The target is the lysozyme inhibitor LprI-like N-terminal domain-containing protein from Acetobacter okinawensis.

Target sequence: MSTGDAAQGVNYAMIACMTHEDTQQDKQLNQAYKATMSRLGPAQKTALRESERAWIKNRSAPCDKKLAGEDGQMAQVDAAGCHLDETINRIIFIENYK

Starting minibinder sequence: NSMSSKEIDEFIEKLLEEVKLLIKLLRKFVEFYRKHRNKTMSEFLAEVFISAFETYLKDAKSVDHPYKEFLASIIKGNIEFLEELLKEIRA

Structure prediction before any mutation:
């Protein structure tokens, strides 16, 4: 392989790895949500449910801005990394919810 | 027919741009590894990066051009970095 294809193959591998890890973290998020909900009182459950609904609706917006960035070849890698970080941050929020 | 001087220049310029992209991707990979410490995926990615840089090293060495040694030096430096990182990942 003499040109171009090597870097593009790496790009694809990066996206696949980050996307796979985000999927794993999304499973952890669902588990954290269920565990936290089980320990909350009625008012807290209502508040967290509304917060989670809003978060799901808006989770992609800050990361999708990276897809519009001037570095088109890096855009998907940057967006995938952003999504992963957002998922991890949400897990922490939910686990510490009171 | 063999490449003209102009074609060799264009080949090296394109190769430099591809190496620059690969280095940008490498920086993101390092961030990914440091943040998430997923050893299996990071070992795989490090090997993919090494293979890609080795391909570009062969491309750089395939032509006679004043930038040949400069480009090869940059590529070799990144391979050495990845080999050290791979040792850390496997530890």
């Amino acid at each position: 392989m003499s040109t171009g294809d090597a870097a593009q193959g790496v790009n694809y591998a990066m996206i696949a790895c980050m996307t796979h890890e985000d999927t794993q973290q999304d499973k952890q998020l669902n588990q954290a949500y269920k565990a936290t909900m089980s320990r909350l009182g009625p008012a807290q459950k209502t508040a967290l449910r509304e917060s989670e609904r809003a978060w799901i609706k808006n989770r992609s917006a800050p990361c999708d801005k990276k897809l519009a960035g001037e570095d088109g070849q890096m855009a998907q890698v940057d967006a995938a990394g952003c999504h992963l970080d957002e998922t991890i941050n949400r897990i922490i929020f939910i686990e510490n919810y009171k | 027919n063999s490449m003209s001087s102009k074609e060799i220049d264009e080949f090296i310029e394109k190769l430099l741009e591809e190496v620059k992209l690969l280095i940008k991707l490498l920086r993101k990979f390092v961030e990914f590894y440091r943040k998430h410490r997923n050893k299996t995926m990071s070992e795989f990615l490090a090997e993919v990066f090494i293979s890609a840089f080795e391909t570009y090293l062969k491309d750089a060495k395939s032509v006679d051009h004043p930038y040949k040694e400069f480009l090869a030096s940059i590529i070799k430096g990144n391979i050495e970095f990845l080999e050290e990182l791979l040792k850390e990942i496997r530890a």

All structures here are predicted, and every binding outcome is computed from them rather than measured.

## Variant 1

The starting binder, our first incumbent, receives Glu18→Tyr in helix 1 and Val48→Ile and Asp59→Leu in helix 2. Val48 rests on target Val10, while both acids graze the target's N-terminal end. The variant shows essentially unchanged predicted binding and is set aside. Tyr18 lies against target Thr3, Gly4 and Ala7, and Ile48 keeps the Val10 contact, so added contact need not mean improvement.

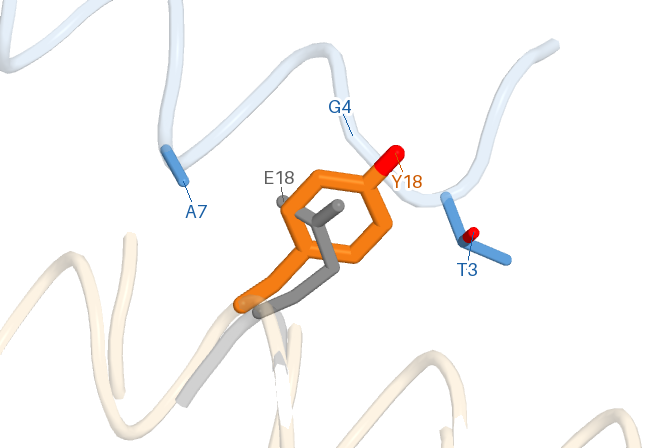
Glu18→Tyr, with the old side chain gray, the new one orange, and target Thr3, Gly4 and Ala7 blue. Each close-up shows one of several predicted models, with close polar atoms joined by dashes; the discussion ignores those that don't recur across predictions.

## Variant 2

Met41→Ser shortens a helix 2 residue touching target Cys17 and His20. The predicted outcome is no real change in binding, so the incumbent stays. Serine still reaches Cys17. The His20 contact and the salt bridge from binder Lys24 to target Asp71 disappear, suggesting that neither is essential.

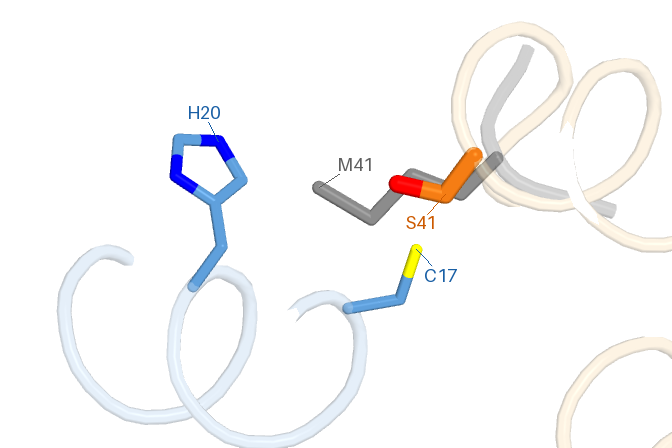
Met41→Ser beside target Cys17 and His20.

## Variant 3

Asn38→Ser alters a loop residue hydrogen-bonded to target Glu21, while Phe44→Met and Ala52→Ser alter helix 2 contacts with target Cys17 and Ala6. As far as predicted binding goes, the combination is detrimental and is dropped. All three contacts fade or vanish, and any of them could be responsible.

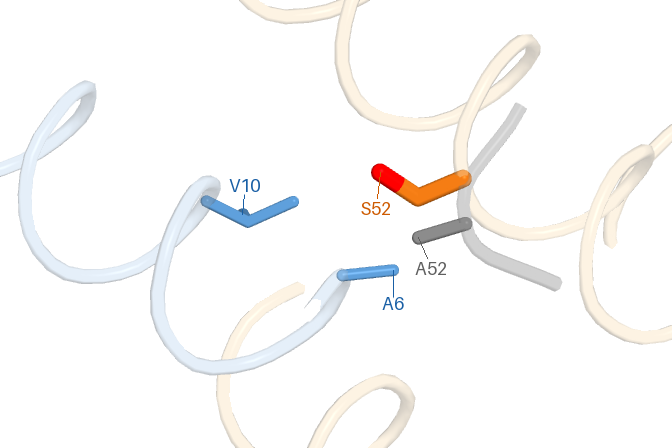
Ala52→Ser beside target Ala6 and Val10.

## Variant 4

Leu25→Asn and Lys28→Trp in helix 1 accompany Phe44→Met. Leu25 touches target Val10, Asn11 and Met74; Lys28 meets target Met74 and Val77 and pairs with Asp78; Phe44 rests on target Cys17. Against the incumbent, this variant is at a large predicted disadvantage. No reliable binding arrangement emerges, plausibly because the mutations remove both a central hydrophobic side chain and a complementary charge.

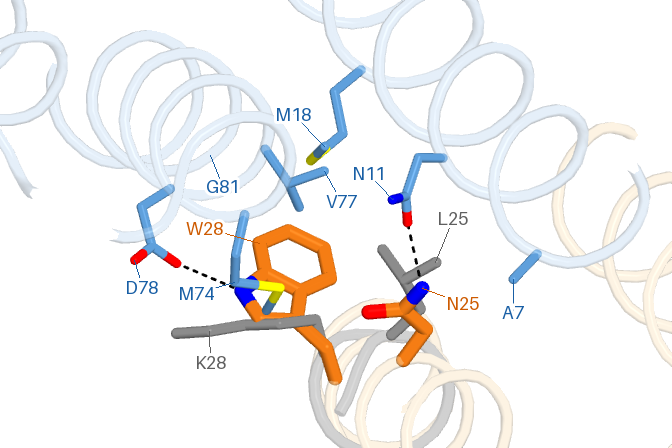
Lys28→Trp and Leu25→Asn near target Asn11, Met74, Val77 and Asp78.

## Variant 5

Val48→Trp, Ala52→Leu and Tyr56→Val reshape helix 2. The original residues cover target Val10, Ala6 and Ala7, with Tyr56 hydrogen-bonding to the Ala7 backbone. With these mutations, the binder is expected to bind far less strongly than the incumbent. Trp48 and Leu52 touch more target residues, but Val56 loses contact. Crowding, loss of the tyrosine, or both may be to blame.

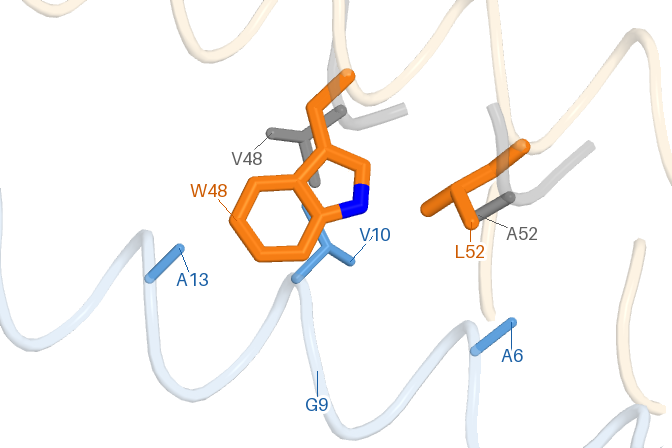
Val48→Trp and Ala52→Leu beside target Ala6, Gly9, Val10 and Ala13.

## Variant 6

Ala52→Val enlarges the small residue facing target Ala6. The variant shows reduced predicted binding and is discarded. Valine also reaches target Val10, but binder Tyr56 loses its packing and hydrogen bond with target Ala7. The branched side chain probably holds the two helices apart.

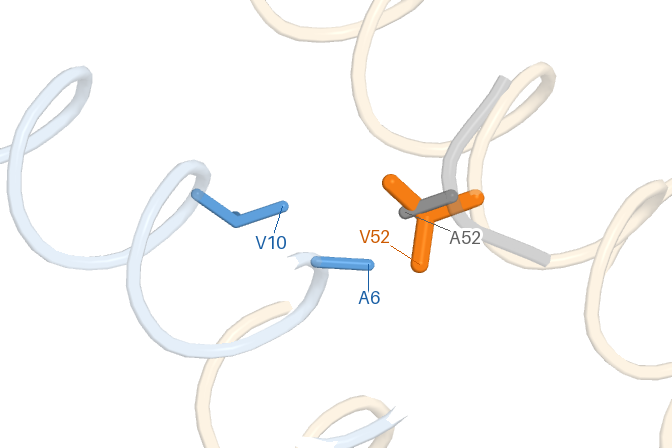
Ala52→Val beside target Ala6 and Val10.

## Variant 7

Leu21→Met and Leu25→Lys in helix 1 join Lys61→Glu, outside the interface. Leu21 touches target Ala7 and Gln73, and Leu25 target Val10, Asn11 and Met74. The predicted outcome is a loss of binding, so the incumbent stays. Met21 shifts toward target Asp71 and Met74, while Lys25 hydrogen-bonds to Asn11 but leaves Val10. That bond may not repay the cost of placing a charge among hydrophobic residues.

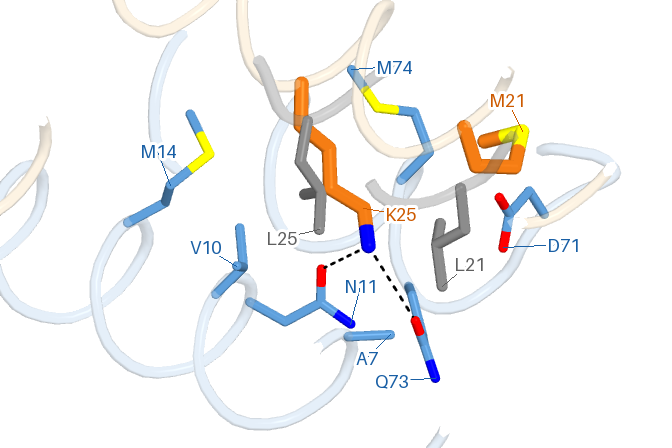
Leu25→Lys and Leu21→Met near target Ala7, Val10, Asn11, Asp71 and Met74.

## Variant 8

Leu45→Tyr replaces a helix 2 leucine nestled against target Ala13, Met14 and Cys17. For predicted binding, the mutation is highly detrimental and is rejected. The binder cannot be placed with confidence, so contacts offer no explanation. A rigid ring with a polar tip probably fits this nonpolar patch poorly.

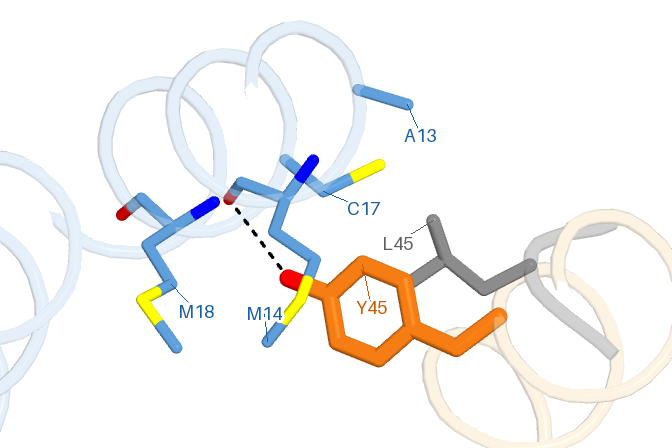
Leu45→Tyr beside target Ala13, Met14, Cys17 and Met18.

## Variant 9

Leu21→Ala trims the side chain that reaches target Ala7 and Gln73. Between variant and incumbent, the predicted advantage goes to the incumbent. Alanine makes no lasting contact, suggesting that this position needs enough bulk to span the gap.

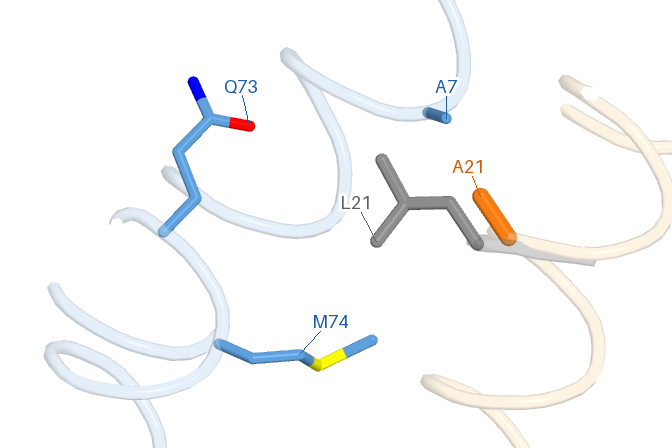
Leu21→Ala near target Ala7, Gln73 and Met74.

## Variant 10

Lys14→His in helix 1 comes with Tyr56→Trp and Asp59→Arg. Lys14 and Asp59 skim target Thr3, while Tyr56 holds target Ala6 and Ala7. So mutated, the binder is expected to bind less strongly, and the incumbent stays. His14 hydrogen-bonds to the backbone of target Gly4, but Trp56 loses Ala7 and binder Ala52 leaves Ala6. Looser helix 2 packing may outweigh the new bond.

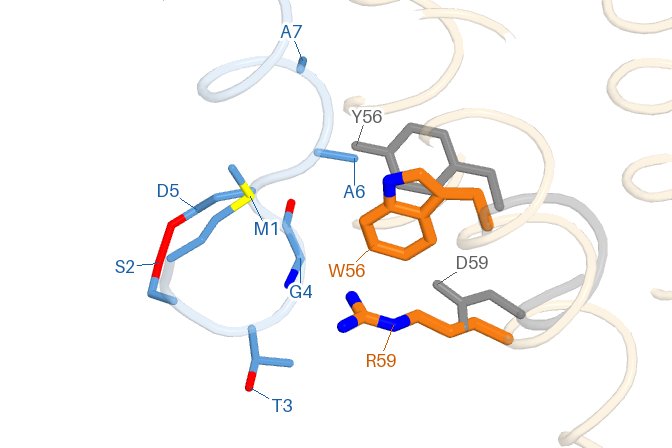
Tyr56→Trp and Asp59→Arg beside target Met1 through Ala7.

## Variant 11

Leu25→Trp enlarges the residue lodged among target Val10, Asn11 and Met74. The variant shows greatly reduced predicted binding and is discarded. Tryptophan adds target Met14, Gln73 and Val77 as neighbours, yet binder Leu21, Lys24 and Tyr56 lose contacts. The ring probably acts as a wedge.

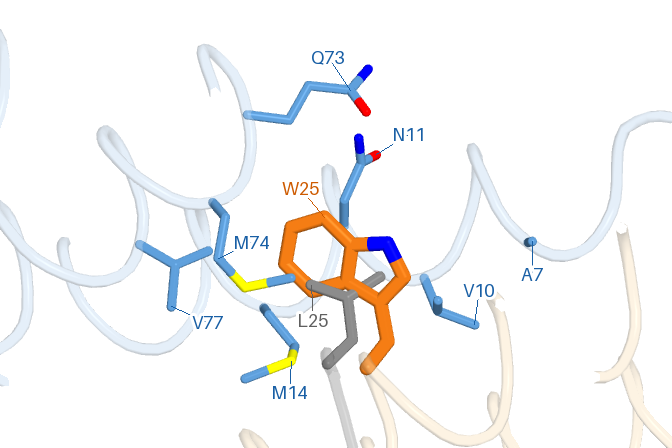
Leu25→Trp among target Val10, Asn11, Met14, Gln73, Met74 and Val77.

## Variant 12

Leu45→Trp puts a double ring where leucine meets target Ala13, Met14 and Cys17. The predicted outcome is a large loss of binding, so leucine stays. Tryptophan trades Ala13 for target Met18, and binder Phe29 loses Met14. Together with the tyrosine result, this suggests too little room for large aromatics.

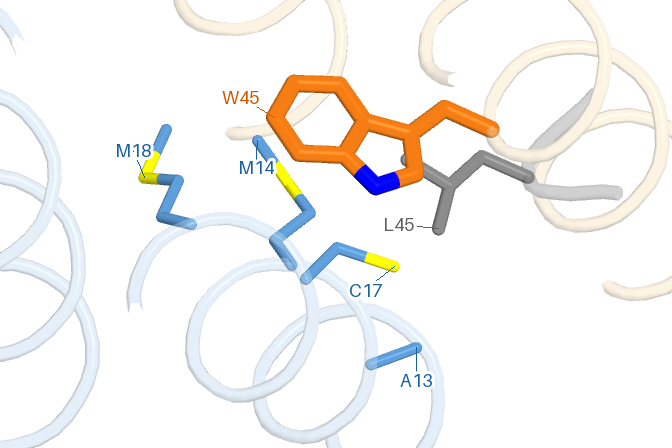
Leu45→Trp beside target Ala13, Met14, Cys17 and Met18.

## Variant 13

Glu18→Asp and Leu21→Phe in helix 1 join Phe49→Met in helix 2. Glu18 grazes target Gly4 and Ala7, Leu21 touches target Ala7 and Gln73, and Phe49 covers target Val10 and Met14. As far as predicted binding goes, the set is beneficial, and this variant becomes the incumbent.

Phe21 adds contacts with target Asn11 and Met74, Asp18 hydrogen-bonds to the Gly4 backbone, and Met49 keeps its predecessor's partners. The new ring plausibly fills space between two target helices, although no single mutation can be credited.

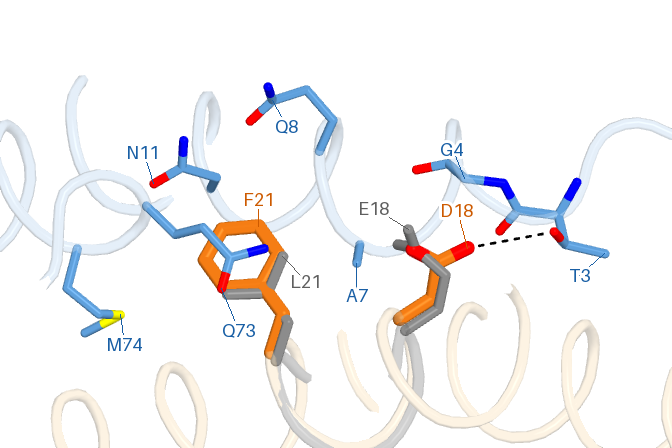
Leu21→Phe and Glu18→Asp near target Gly4, Ala7, Asn11, Gln73 and Met74.

## Variant 14

Asp64→Glu lengthens a loop residue with no lasting target contact. Variant and incumbent tie in predicted binding, so aspartate stays. Glutamate keeps the charge and also stays clear of the target, which probably explains the tie.

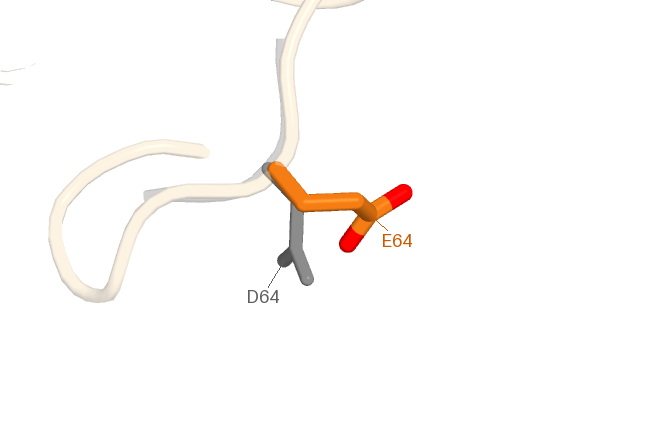
Asp64→Glu, with no target residue close enough to show.

## Variant 15

Phe21→Asp replaces the ring lying against target Ala7, Asn11, Gln73 and Met74. With this mutation, the binder is expected to bind far less strongly, so phenylalanine stays. Aspartate only brushes Met74, and binder Leu22 loses Ala7. A short, charged side chain likely leaves a gap and is costly to shield from water.

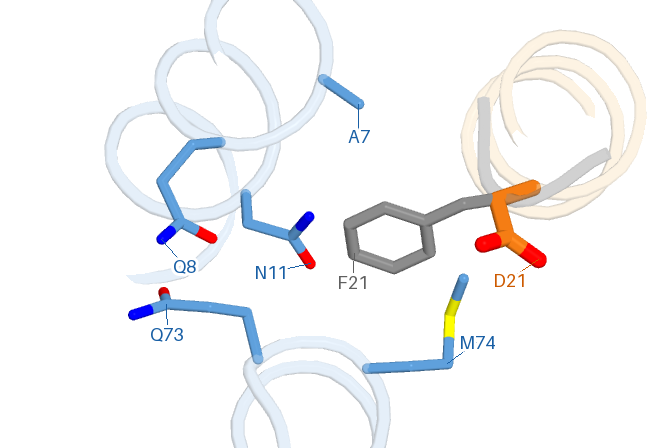
Phe21→Asp near target Ala7, Asn11, Gln73 and Met74.

## Variant 16

His36→Ser, at the end of helix 1, accompanies Tyr56→Trp and Asp59→Leu. His36 touches target Leu84 and Ile88, Tyr56 hydrogen-bonds to the target backbone at Thr3 and Ala7, and Asp59 meets Thr3. The variant shows essentially unchanged predicted binding and is not kept. Ser36 contacts target Glu21, Trp56 retains the packing without the hydrogen bonds, and Leu59 only skims Thr3. Gains and losses may cancel.

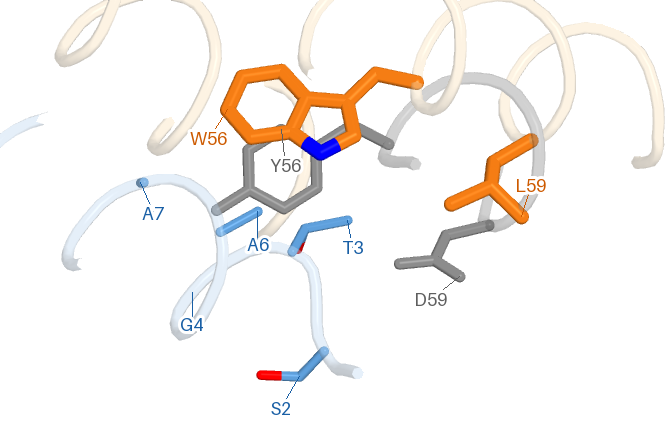
Tyr56→Trp and Asp59→Leu near target Thr3, Ala6 and Ala7.

## Variant 17

Leu15→Thr changes a helix 1 residue that scarcely reaches target Thr3. The predicted outcome is no real change in binding, and the incumbent stays. Threonine gives up that marginal contact, which probably contributes little.

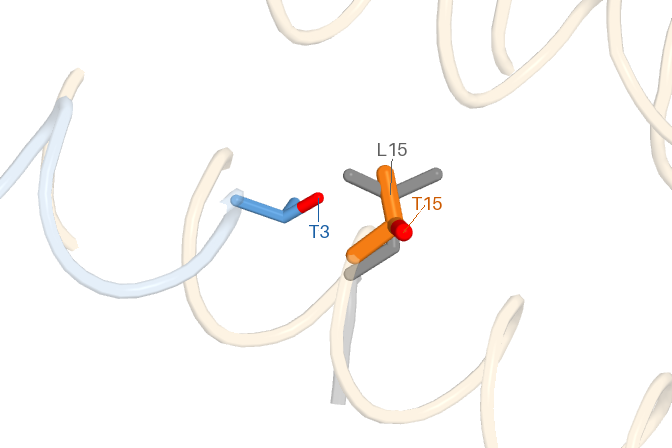
Leu15→Thr near target Thr3.

## Variant 18

His36→Thr replaces the ring resting on target Leu84 and Ile88. For predicted binding, the mutation is beneficial and is carried forward. Thr36 contacts target Glu21 instead, as binder Phe32 now also does. Binder Leu25 gains contact with target Val77, and binder Lys35 with target Asp85. The smaller residue may let helix 1 settle more closely along the target.

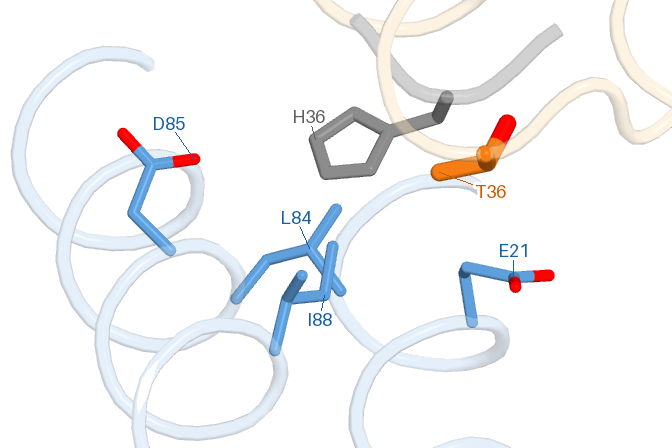
His36→Thr near target Glu21, Leu84, Asp85 and Ile88.

## Variant 19

Phe11→Thr in helix 1 joins Phe21→His and Asn38→His. Phe11 grazes target Thr3, Phe21 touches target Ala7, Asn11, Gln73 and Met74, and Asn38 hydrogen-bonds to target Glu21. Between variant and incumbent, predicted binding favors the incumbent. Thr11 makes no contact, His21 hydrogen-bonds to Asn11 but leaves Ala7, and His38 loses the Glu21 bond. Weaker nonpolar packing or the lost loop bond could explain the decline.

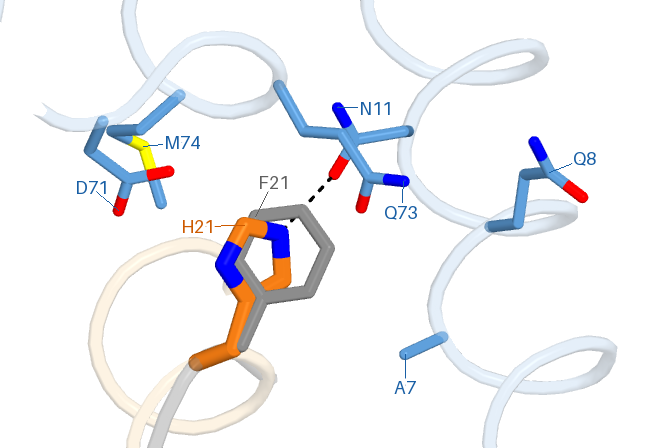
Phe21→His near target Ala7, Asn11, Gln73 and Met74.

## What the target wants

The best design is variant 18, which carries Glu18→Asp, Leu21→Phe, His36→Thr and Phe49→Met. Its interface is modelled with confidence, and its predicted binding is far better than the starting design's.

Final sequence: NSMSSKEIDEFIEKLLEDVKFLIKLLRKFVEFYRKTRNKTMSEFLAEVMISAFETYLKDAKSVDHPYKEFLASIIKGNIEFLEELLKEIRA

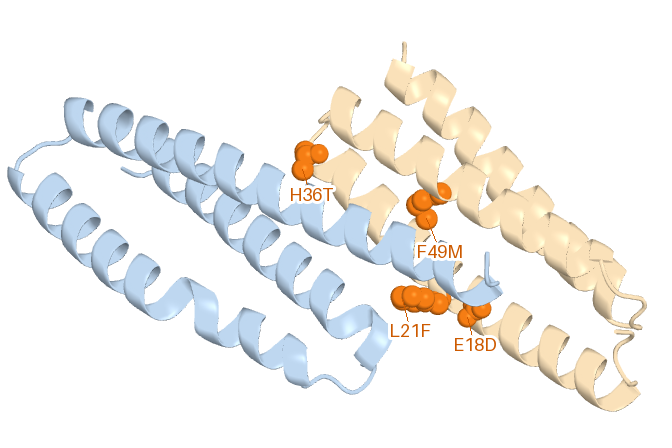
The final complex, with the target pale blue, the binder pale orange and the mutated side chains as orange spheres.

The predictions favor two helices laying well-sized hydrophobic side chains over target Ala7, Val10, Met14, Cys17 and Met74. On the binder, that means a bulky nonpolar residue such as phenylalanine at 21, leucines at 25 and 45, and a small alanine at 52. Threonine is preferred to histidine at 36.

Around this core, the best design keeps Lys28 and Lys35 paired with target Asp78 and Asp85, Asn38 bonded to target Glu21, and Tyr56 bonded to the target backbone, though none is tested alone. Binder positions 15, 41 and 64 tolerate the substitutions tried.

The predictions disfavor tryptophan at 25, large aromatics at 45, extra bulk at 52, and small or acidic residues at 21. Polar residues at 25 also look unfavorable, although they appear only alongside other mutations.